# A nanobody interface with a Bacillota glutaredoxin domain-containing protein

A loop leucine stood out at the modelled binding site on the target, a glutaredoxin domain-containing protein from Bacillota. CDR2 of the starting nanobody gathered around this residue and hydrogen-bonded to its backbone.

Target sequence: MKLIMYGTEICPDCVKAKEALMNSKDIELDYRNITDNTATLKEFLSYRDHDELFTQVKEDGRIGIPFFILEDGTKTLEISDFILLDTIEDDNTKNSCSIDGKGHC

Starting nanobody sequence: QVQLQESGGGLVQAGGSLRLSCAVSGISFSLSLMYWYRQAPGKQRELVAIIDITGLTRYADSAKGRFTISRDNTKNTVYLQMDNLKPEDTAVYYCNAYRRGTHYWGQGTQVTVSS

Computed backbone of the complex, before any changes:
Amino acid sequence: MKLIMYGTEICPDCVKAKEALMNSKDIELDYRNITDNTATLKEFLSYRDHDELFTQVKEDGRIGIPFFILEDGTKTLEISDFILLDTIEDDNTKNSCSIDGKGHC
Amino acid sequence: QVQLQESGGGLVQAGGSLRLSCAVSGISFSLSLMYWYRQAPGKQRELVAIIDITGLTRYADSAKGRFTISRDNTKNTVYLQMDNLKPEDTAVYYCNAYRRGTHYWGQGTQVTVSS
Repeated sequence: MKLIMYGTEICPDCVKAKEALMNSKDIELDYRNITDNTATLKEFLSYRDHDELFTQVKEDGRIGIPFFILEDGTKTLEISDFILLDTIEDDNTKNSCSIDGKGHC
Repeated sequence: QVQLQESGGGLVQAGGSLRLSCAVSGISFSLSLMYWYRQAPGKQRELVAIIDITGLTRYADSAKGRFTISRDNTKNTVYLQMDNLKPEDTAVYYCNAYRRGTHYWGQGTQVTVSS
């Protein structure tokens, strides 16, 4: 299945999400690095500026990455909406929130 | 309208096997996380197995090594293969789909394991 991800290599949550998705042979990842060029950044900002998904993101002063668009066009900021969280480290480390959908980038 | 229909339950002797199926309609099955839960009489409903959209699986300790969750996106169906069944596996088994912040439940199928 095809999956679009907006992120950047300087965001640790994005790096972890990218690695998890690239290790799946059932996912065709279209990774779009918003720090590669202004065209990609503008593409991401067109979603961030207009989609209601980002209302709380903007109020909190966050970027809104990693950002995922699923094969049917569904948009989410939460990798936990479609990826198992138990491969994300959680062995009594309650503050580990990166890939569990608590990303703050 | 979202529908989850479990099947494959029944009566089986200890050491036997059953395969549960859950057919899903009304949502994008291939983009849903799929769960099996069970509830024995007088007990709280408990997680048995999870399968995500990439095919990664997670099992409760009581199911590891005996139960296998799988999915067929061409049939919009999730399966639970249950091997080496024990009387303590007797329960109503529920299919659950998670999509876009909502959990959808089936009506359940009874599994009874006799000694």

The leucine was target L84, in a hydrophobic stretch with F82 and I83. The site also included target M1, I27 and L70, and a polar region formed by D72, T74 and D81. Numbering is sequential along each chain and follows no antibody scheme. All structures and effects were computed, and none was confirmed by experiment. Each mutant was built on and compared with the working design, the best design up to that point.

## CDR1 and CDR2 around target D72 and L84

Predicted affinity rose with L31T/I50V, and this mutant became the working design. Binder L31 had rested against target M1, L70 and D72. Threonine gave up M1 but added a hydrogen bond to D72, as did binder S28. Valine kept the contact of binder position 50 with target L84, while binder R99 lost its packing against target T74. Hydroxyl groups plausibly suited the carboxylate of D72, although neither edit was tested alone.

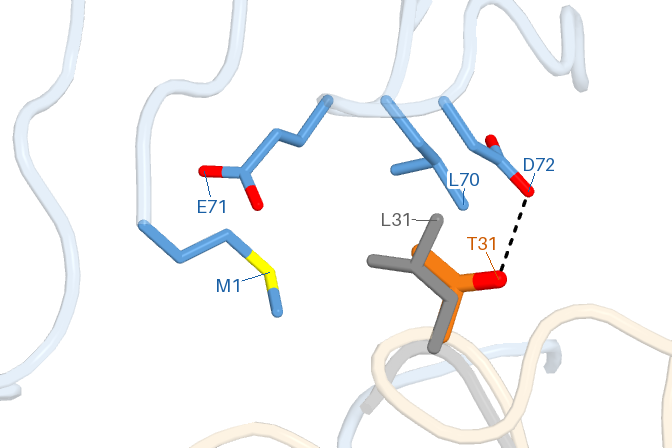
L31T beside target M1, L70 and D72, with the old side chain in gray, the new one in orange and target residues in blue. Only one of the repeated predictions is pictured each time, with dashes for its possible hydrogen bonds; the discussion ignores those that don't recur across predictions.

Modelled binding after R58Y was far worse than that of the working design. There, binder R58 lay against target L84 and hydrogen-bonded to the backbone of target L85. The mutant could not be placed reliably, so its contacts were unknown. A rigid aromatic ring may have been unable to follow the flexible arginine's path to that backbone.

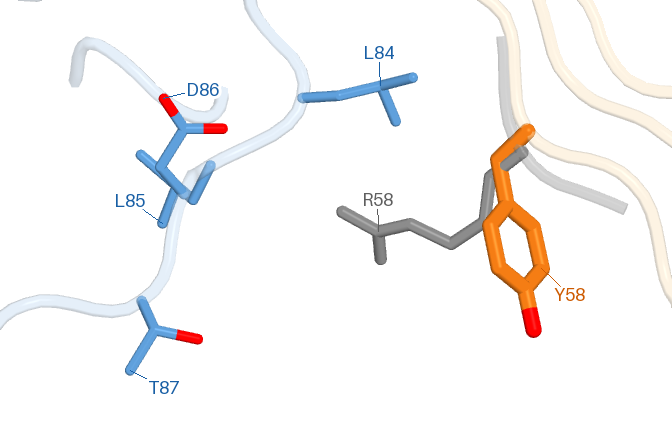
R58Y near target L84, L85 and D86.

Computationally, the T31H/L56I mutant bound much less favorably than the working design. The edits replaced the threonine that bonded to target D72 and a leucine that touched target L84, and no dependable complex emerged. Either the histidine ring or the branching of isoleucine near the backbone could have fitted poorly, but the two effects could not be separated.

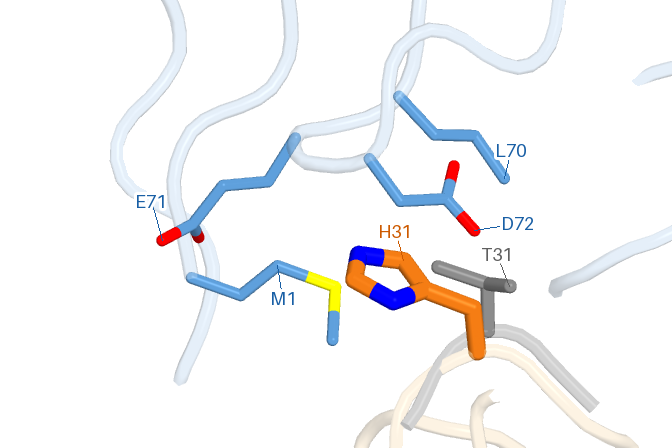
T31H among target M1, L70, E71 and D72.

S28W/D52P was a large predicted regression from the working design. Binder S28 had hydrogen-bonded to target D72, while binder D52 had contacted target I83 and L84 and bonded to the L84 backbone. The mutant's position on the target was uncertain. Proline cannot form that side-chain bond and restricts loop shape, and tryptophan is far bulkier than serine, so either edit may have contributed.

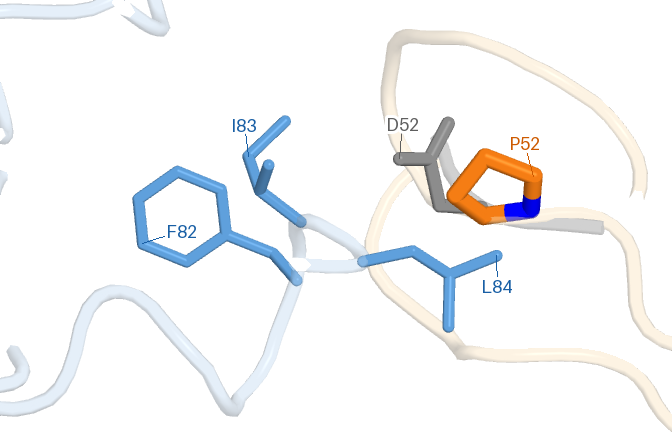
D52P near target F82, I83 and L84, with the mutant laid onto the earlier design's pose.

Predicted affinity fell sharply with T31D alone. Binder T31 had touched target L70 and hydrogen-bonded to target D72, whereas the mutant had no well-defined binding mode. Aspartate is close to threonine in size but replaces a hydrogen-bond donor with a negative charge, making repulsion from D72 a likely explanation.

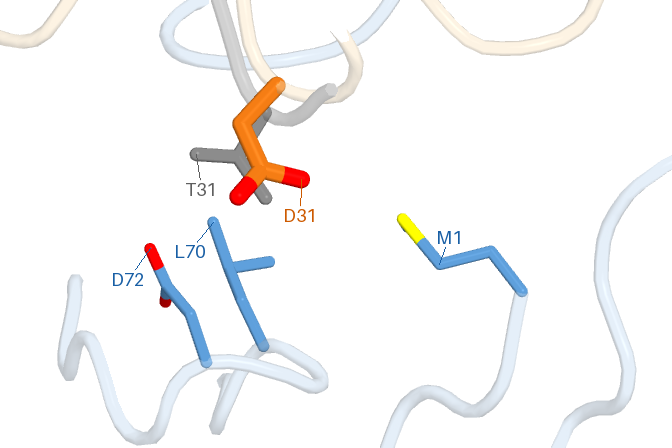
T31D beside target M1, L70 and D72.

## The surface around target D81, F82 and I27

Binding after L33Q/G101S was expected to be far weaker than that of the working design. Binder L33 had leaned on target D81 and F82, and binder G101 had only grazed D81. No trustworthy arrangement was found for the mutant. A polar amide may have been a poor partner for the F82 ring, although losing glycine could also have altered CDR3.

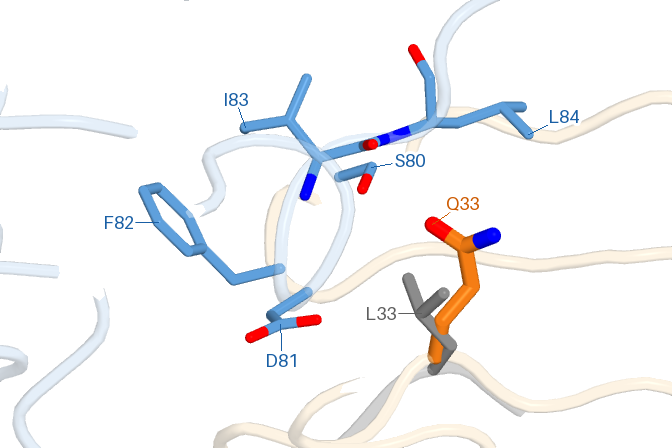
L33Q near target S80, D81 and F82.

In the computation, the T54Y mutant compared very unfavorably with the working design. Binder T54 had sat against target S24 and I27, and with tyrosine there the nanobody could not be positioned with confidence. The large ring was probably difficult to accommodate at this edge of the site.

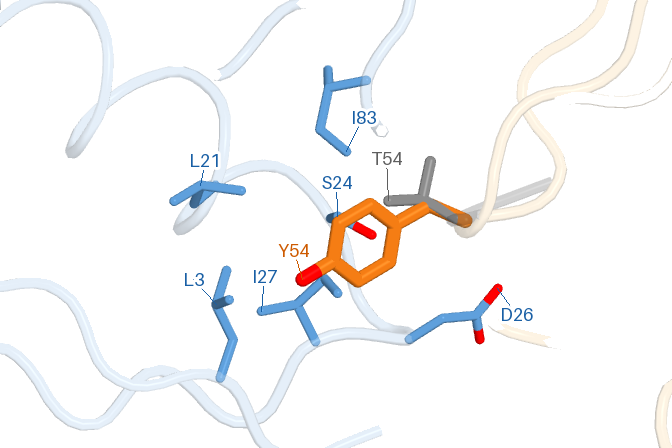
T54Y near target S24, D26, I27 and I83, with the mutant superimposed on the earlier design's pose.

I53M/T54S was a predicted step back from the working design. Methionine preserved the contacts of binder position 53 with target M1 and F82, including a backbone-to-backbone hydrogen bond with F82. Serine kept target I27 but lost target S24, and binder L33 lost target D81. Looser packing may explain the decline, which could not be assigned to either edit.

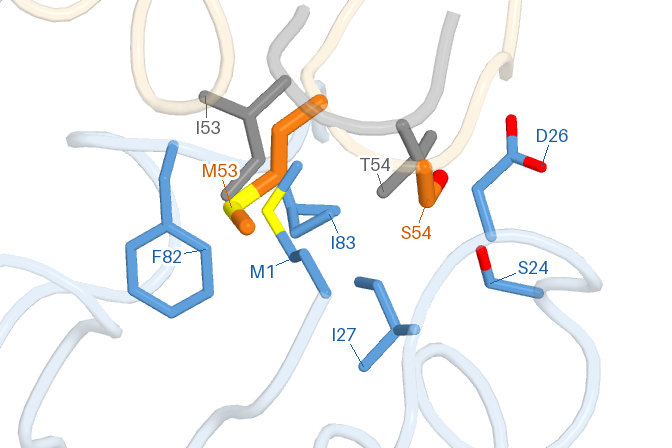
I53M/T54S with target M1, S24, I27 and F82.

## The polar rim at target D72 and T74

Predicted affinity was essentially flat with S28G/R99T, and the edits were not carried forward. The mutant lost the hydrogen bond from binder S28 to target D72, along with binder R99's salt bridge to D72 and hydrogen bond to target T74. Binder R100 gained a hydrogen bond to T74, and binder T31 reached target M1. Either these gains compensated, or the original polar contacts contributed little, as is common where water competes for them.

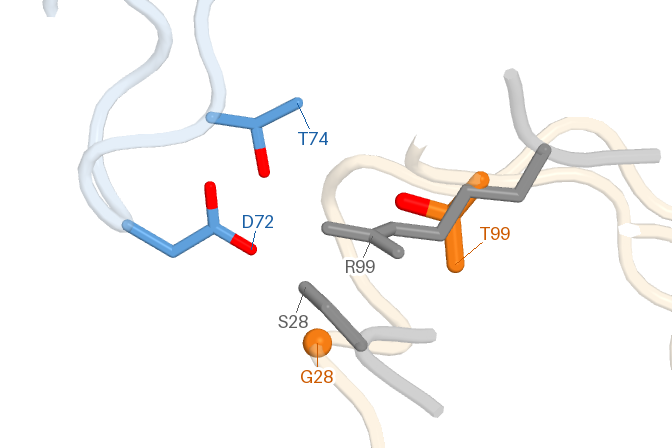
S28G/R99T beside target D72 and T74.

## CDR2 and CDR3 along target D81 to L84

Computed binding after V50I/I53V was worse than that of the working design. The restored isoleucine at binder position 50 still met target L84. Binder V53 retained target M1 and F82 as well as the backbone hydrogen bond. The contacts therefore did not explain the loss.

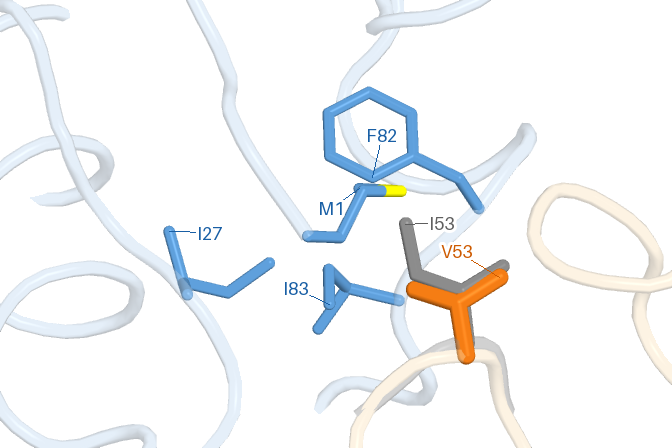
I53V among target M1, I27, F82 and I83.

Computationally, the T54G/R100P mutant bound far more favorably than the working design and replaced it. Binder T54 had pressed against target S24 and I27, whereas glycine only skimmed these and target D26 and I83. Proline kept the arginine's contact with target T74 and added target D81. Elsewhere, binder I53 gained target I27 and binder T31 gained target M1, while binder S28 lost its hydrogen bond to target D72. Glycine may have let CDR2 settle closer, and proline may have stiffened CDR3, but their separate contributions were unknown.

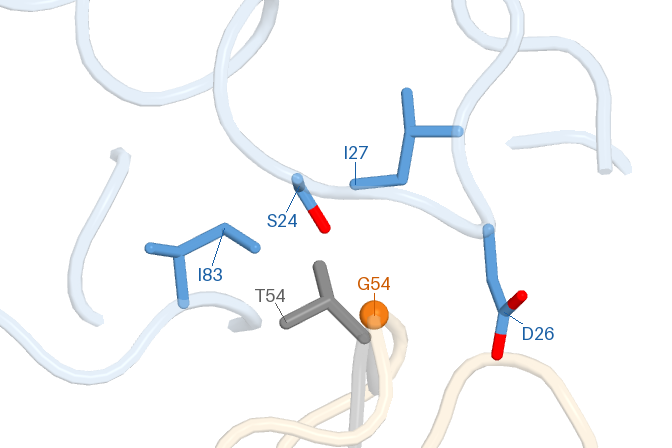
T54G beside target S24, D26, I27 and I83.

D52W was a severe predicted regression from the new working design. Binder D52 had still lain along target I83 and L84, bonded to the L84 backbone, and the mutant yielded no reliable complex. A compact carboxylate can accept a hydrogen bond from a backbone amide. The indole ring presumably both removed that interaction and crowded the target loop.

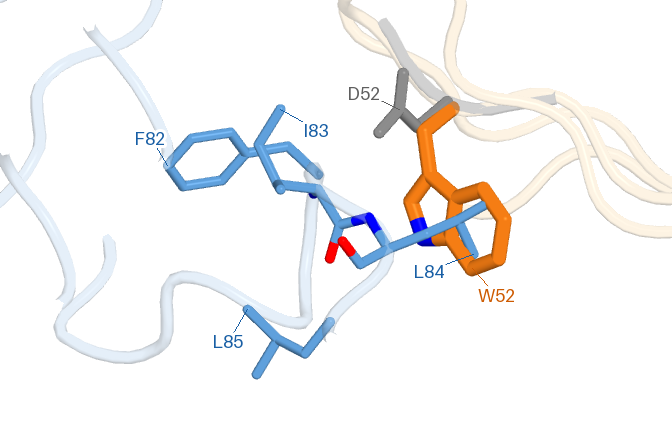
D52W near target F82 to L85, with the mutant laid onto the earlier design's pose.

Predicted affinity went down with G54Y. The tyrosine made contact with target D26, I27 and I83, which glycine had only brushed, and binder S28 regained its hydrogen bond to target D72. However, binder I53 lost target I27. Together with T54Y, this suggested that bulk at binder position 54 cost more in the surrounding fit than its own contacts returned.

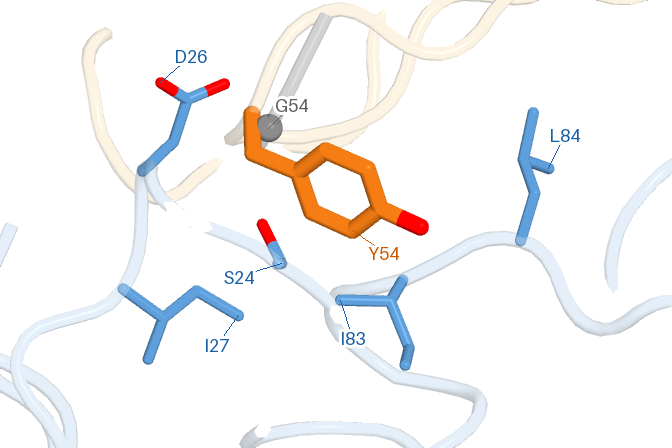
G54Y near target D26, I27 and I83, with the old binder laid onto the new pose.

## CDR1 and CDR3 from target D81 to M1

Modelled binding after L33H/Y98A was far poorer than that of the working design. Binder L33 had contacted target D81 and F82, and binder Y98 had lain against D81 and hydrogen-bonded to it. The mutant's placement was unresolved. As with L33Q/G101S, the result was consistent with a preference for a nonpolar residue at binder position 33, but a second edit again prevented a firm conclusion.

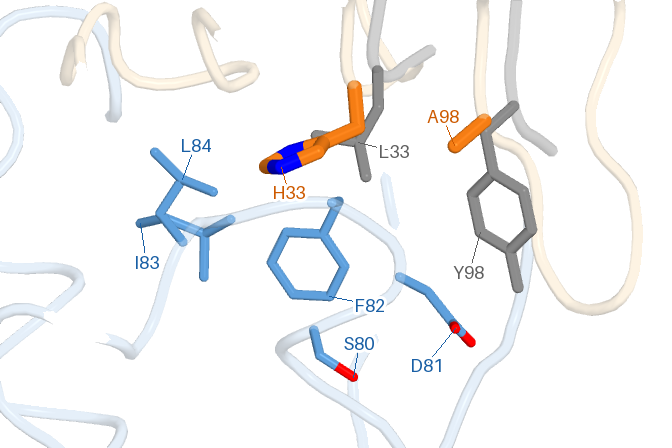
L33H/Y98A with target S80, D81 and F82.

The T31W mutant was computed to bind comparably to the working design, which kept its threonine. Tryptophan retained target M1, L70 and D72 and extended to target K2, L3 and E71, but lacked the hydrogen bond to D72. Binder I53 gained target I83, and binder R58 lost its packing against target L84. Broader contact may have offset the losses, and size alone seemed unlikely to explain the earlier declines involving binder position 31.

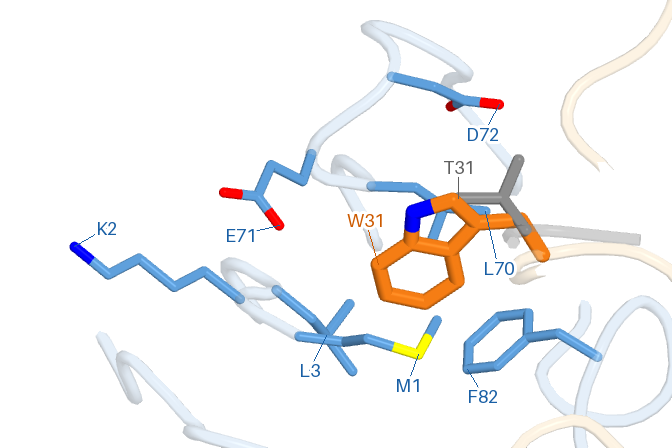
T31W among target M1, K2, L3, L70, E71 and D72.

## The binder residues surrounding target L84

D52S was a large predicted step back from the working design. It replaced the aspartate that touched target I83 and L84 and bonded to the L84 backbone, leaving no convincing bound arrangement. Because serine is small, crowding was an unlikely cause. Taken with the proline and tryptophan mutants, this pointed to a need for the reach and hydrogen-bond acceptance of aspartate.

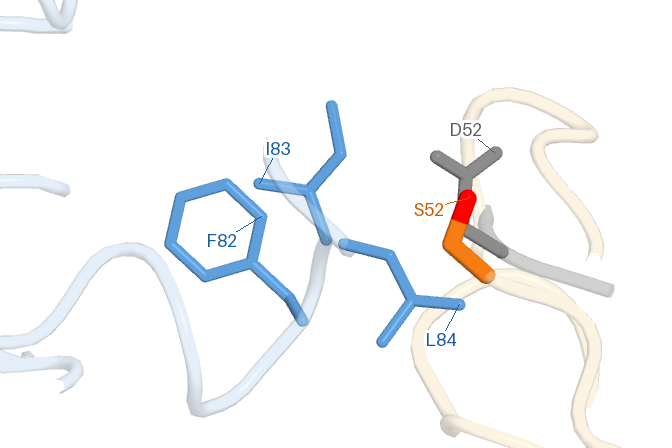
D52S beside target F82, I83 and L84.

Predicted affinity went up with L56G, which joined the working design. Binder L56 had rested on target L84, whereas glycine scarcely reached it, and no new contact appeared to account for the gain. Glycine may have relieved crowding or allowed a more favorable CDR2 backbone conformation.

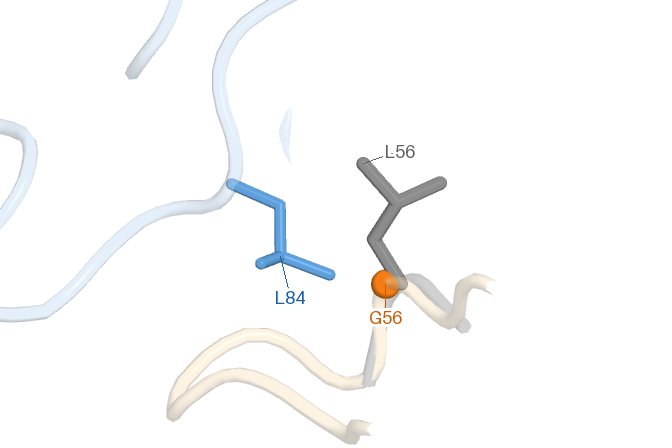
L56G next to target L84.

Binding after R58I/Y98S was predicted to be worse than that of the working design. Isoleucine kept the contact with target L84 and added target D86, but could not make the arginine's hydrogen bond to the target L85 backbone. Serine had no persistent target contact, whereas binder Y98 had touched and hydrogen-bonded to target D81. Either lost interaction could have contributed.

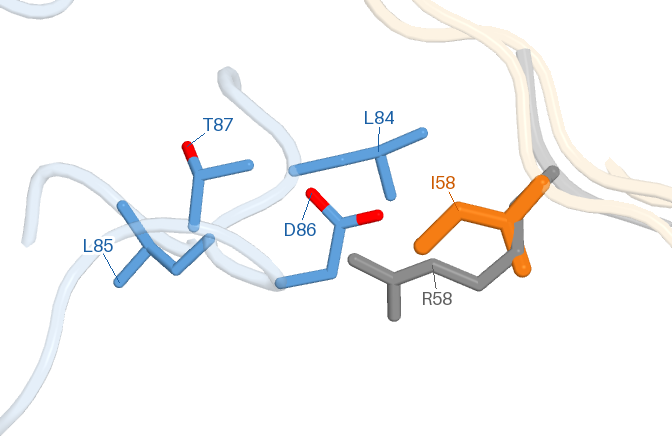
R58I near target L84, L85 and D86.

## The whole interface

The best design overall carried L31T/I50V/T54G/L56G/R100P. It was predicted to bind far better than the starting nanobody, and its interface was modelled with confidence.

Final nanobody sequence: QVQLQESGGGLVQAGGSLRLSCAVSGISFSTSLMYWYRQAPGKQRELVAVIDIGGGTRYADSAKGRFTISRDNTKNTVYLQMDNLKPEDTAVYYCNAYRPGTHYWGQGTQVTVSS

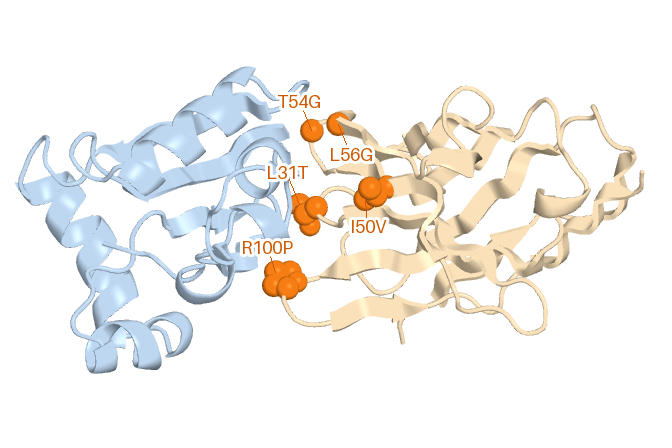
The final complex, with the target in pale blue, the binder in pale orange and side chains that differ from the start as orange spheres.

The predictions favored a binder that engaged both the backbone and the hydrophobic side chains of the target's F82 to L85 loop. Binder D52, bonded to the target L84 backbone, was the clearest requirement. Binder I53 paired with the backbone of target F82 and covered target M1 and I27, while binder R58 reached the target L85 backbone. Nonpolar L33 and V50 and the hydrogen-bonding aromatic Y98 completed the binder's hold on target F82, L84 and D81, respectively. The evidence for these three residues and for I53 came only from paired edits.

Around this core, the predictions favored glycine at binder positions 54 and 56, with proline at 100 introduced alongside G54. Binder position 31 accepted either threonine, which bonded to target D72, or tryptophan, which covered more surface. Binder S28 and R99 could be replaced together at little predicted cost.

The changes to avoid in the binder were replacement of D52, a negative charge at position 31, tyrosine at 54 or 58 and, less certainly, polar residues at 33. Added bulk did not reliably improve predicted binding, which was best with a compact CDR2 that kept its hydrogen bonds to the target backbone.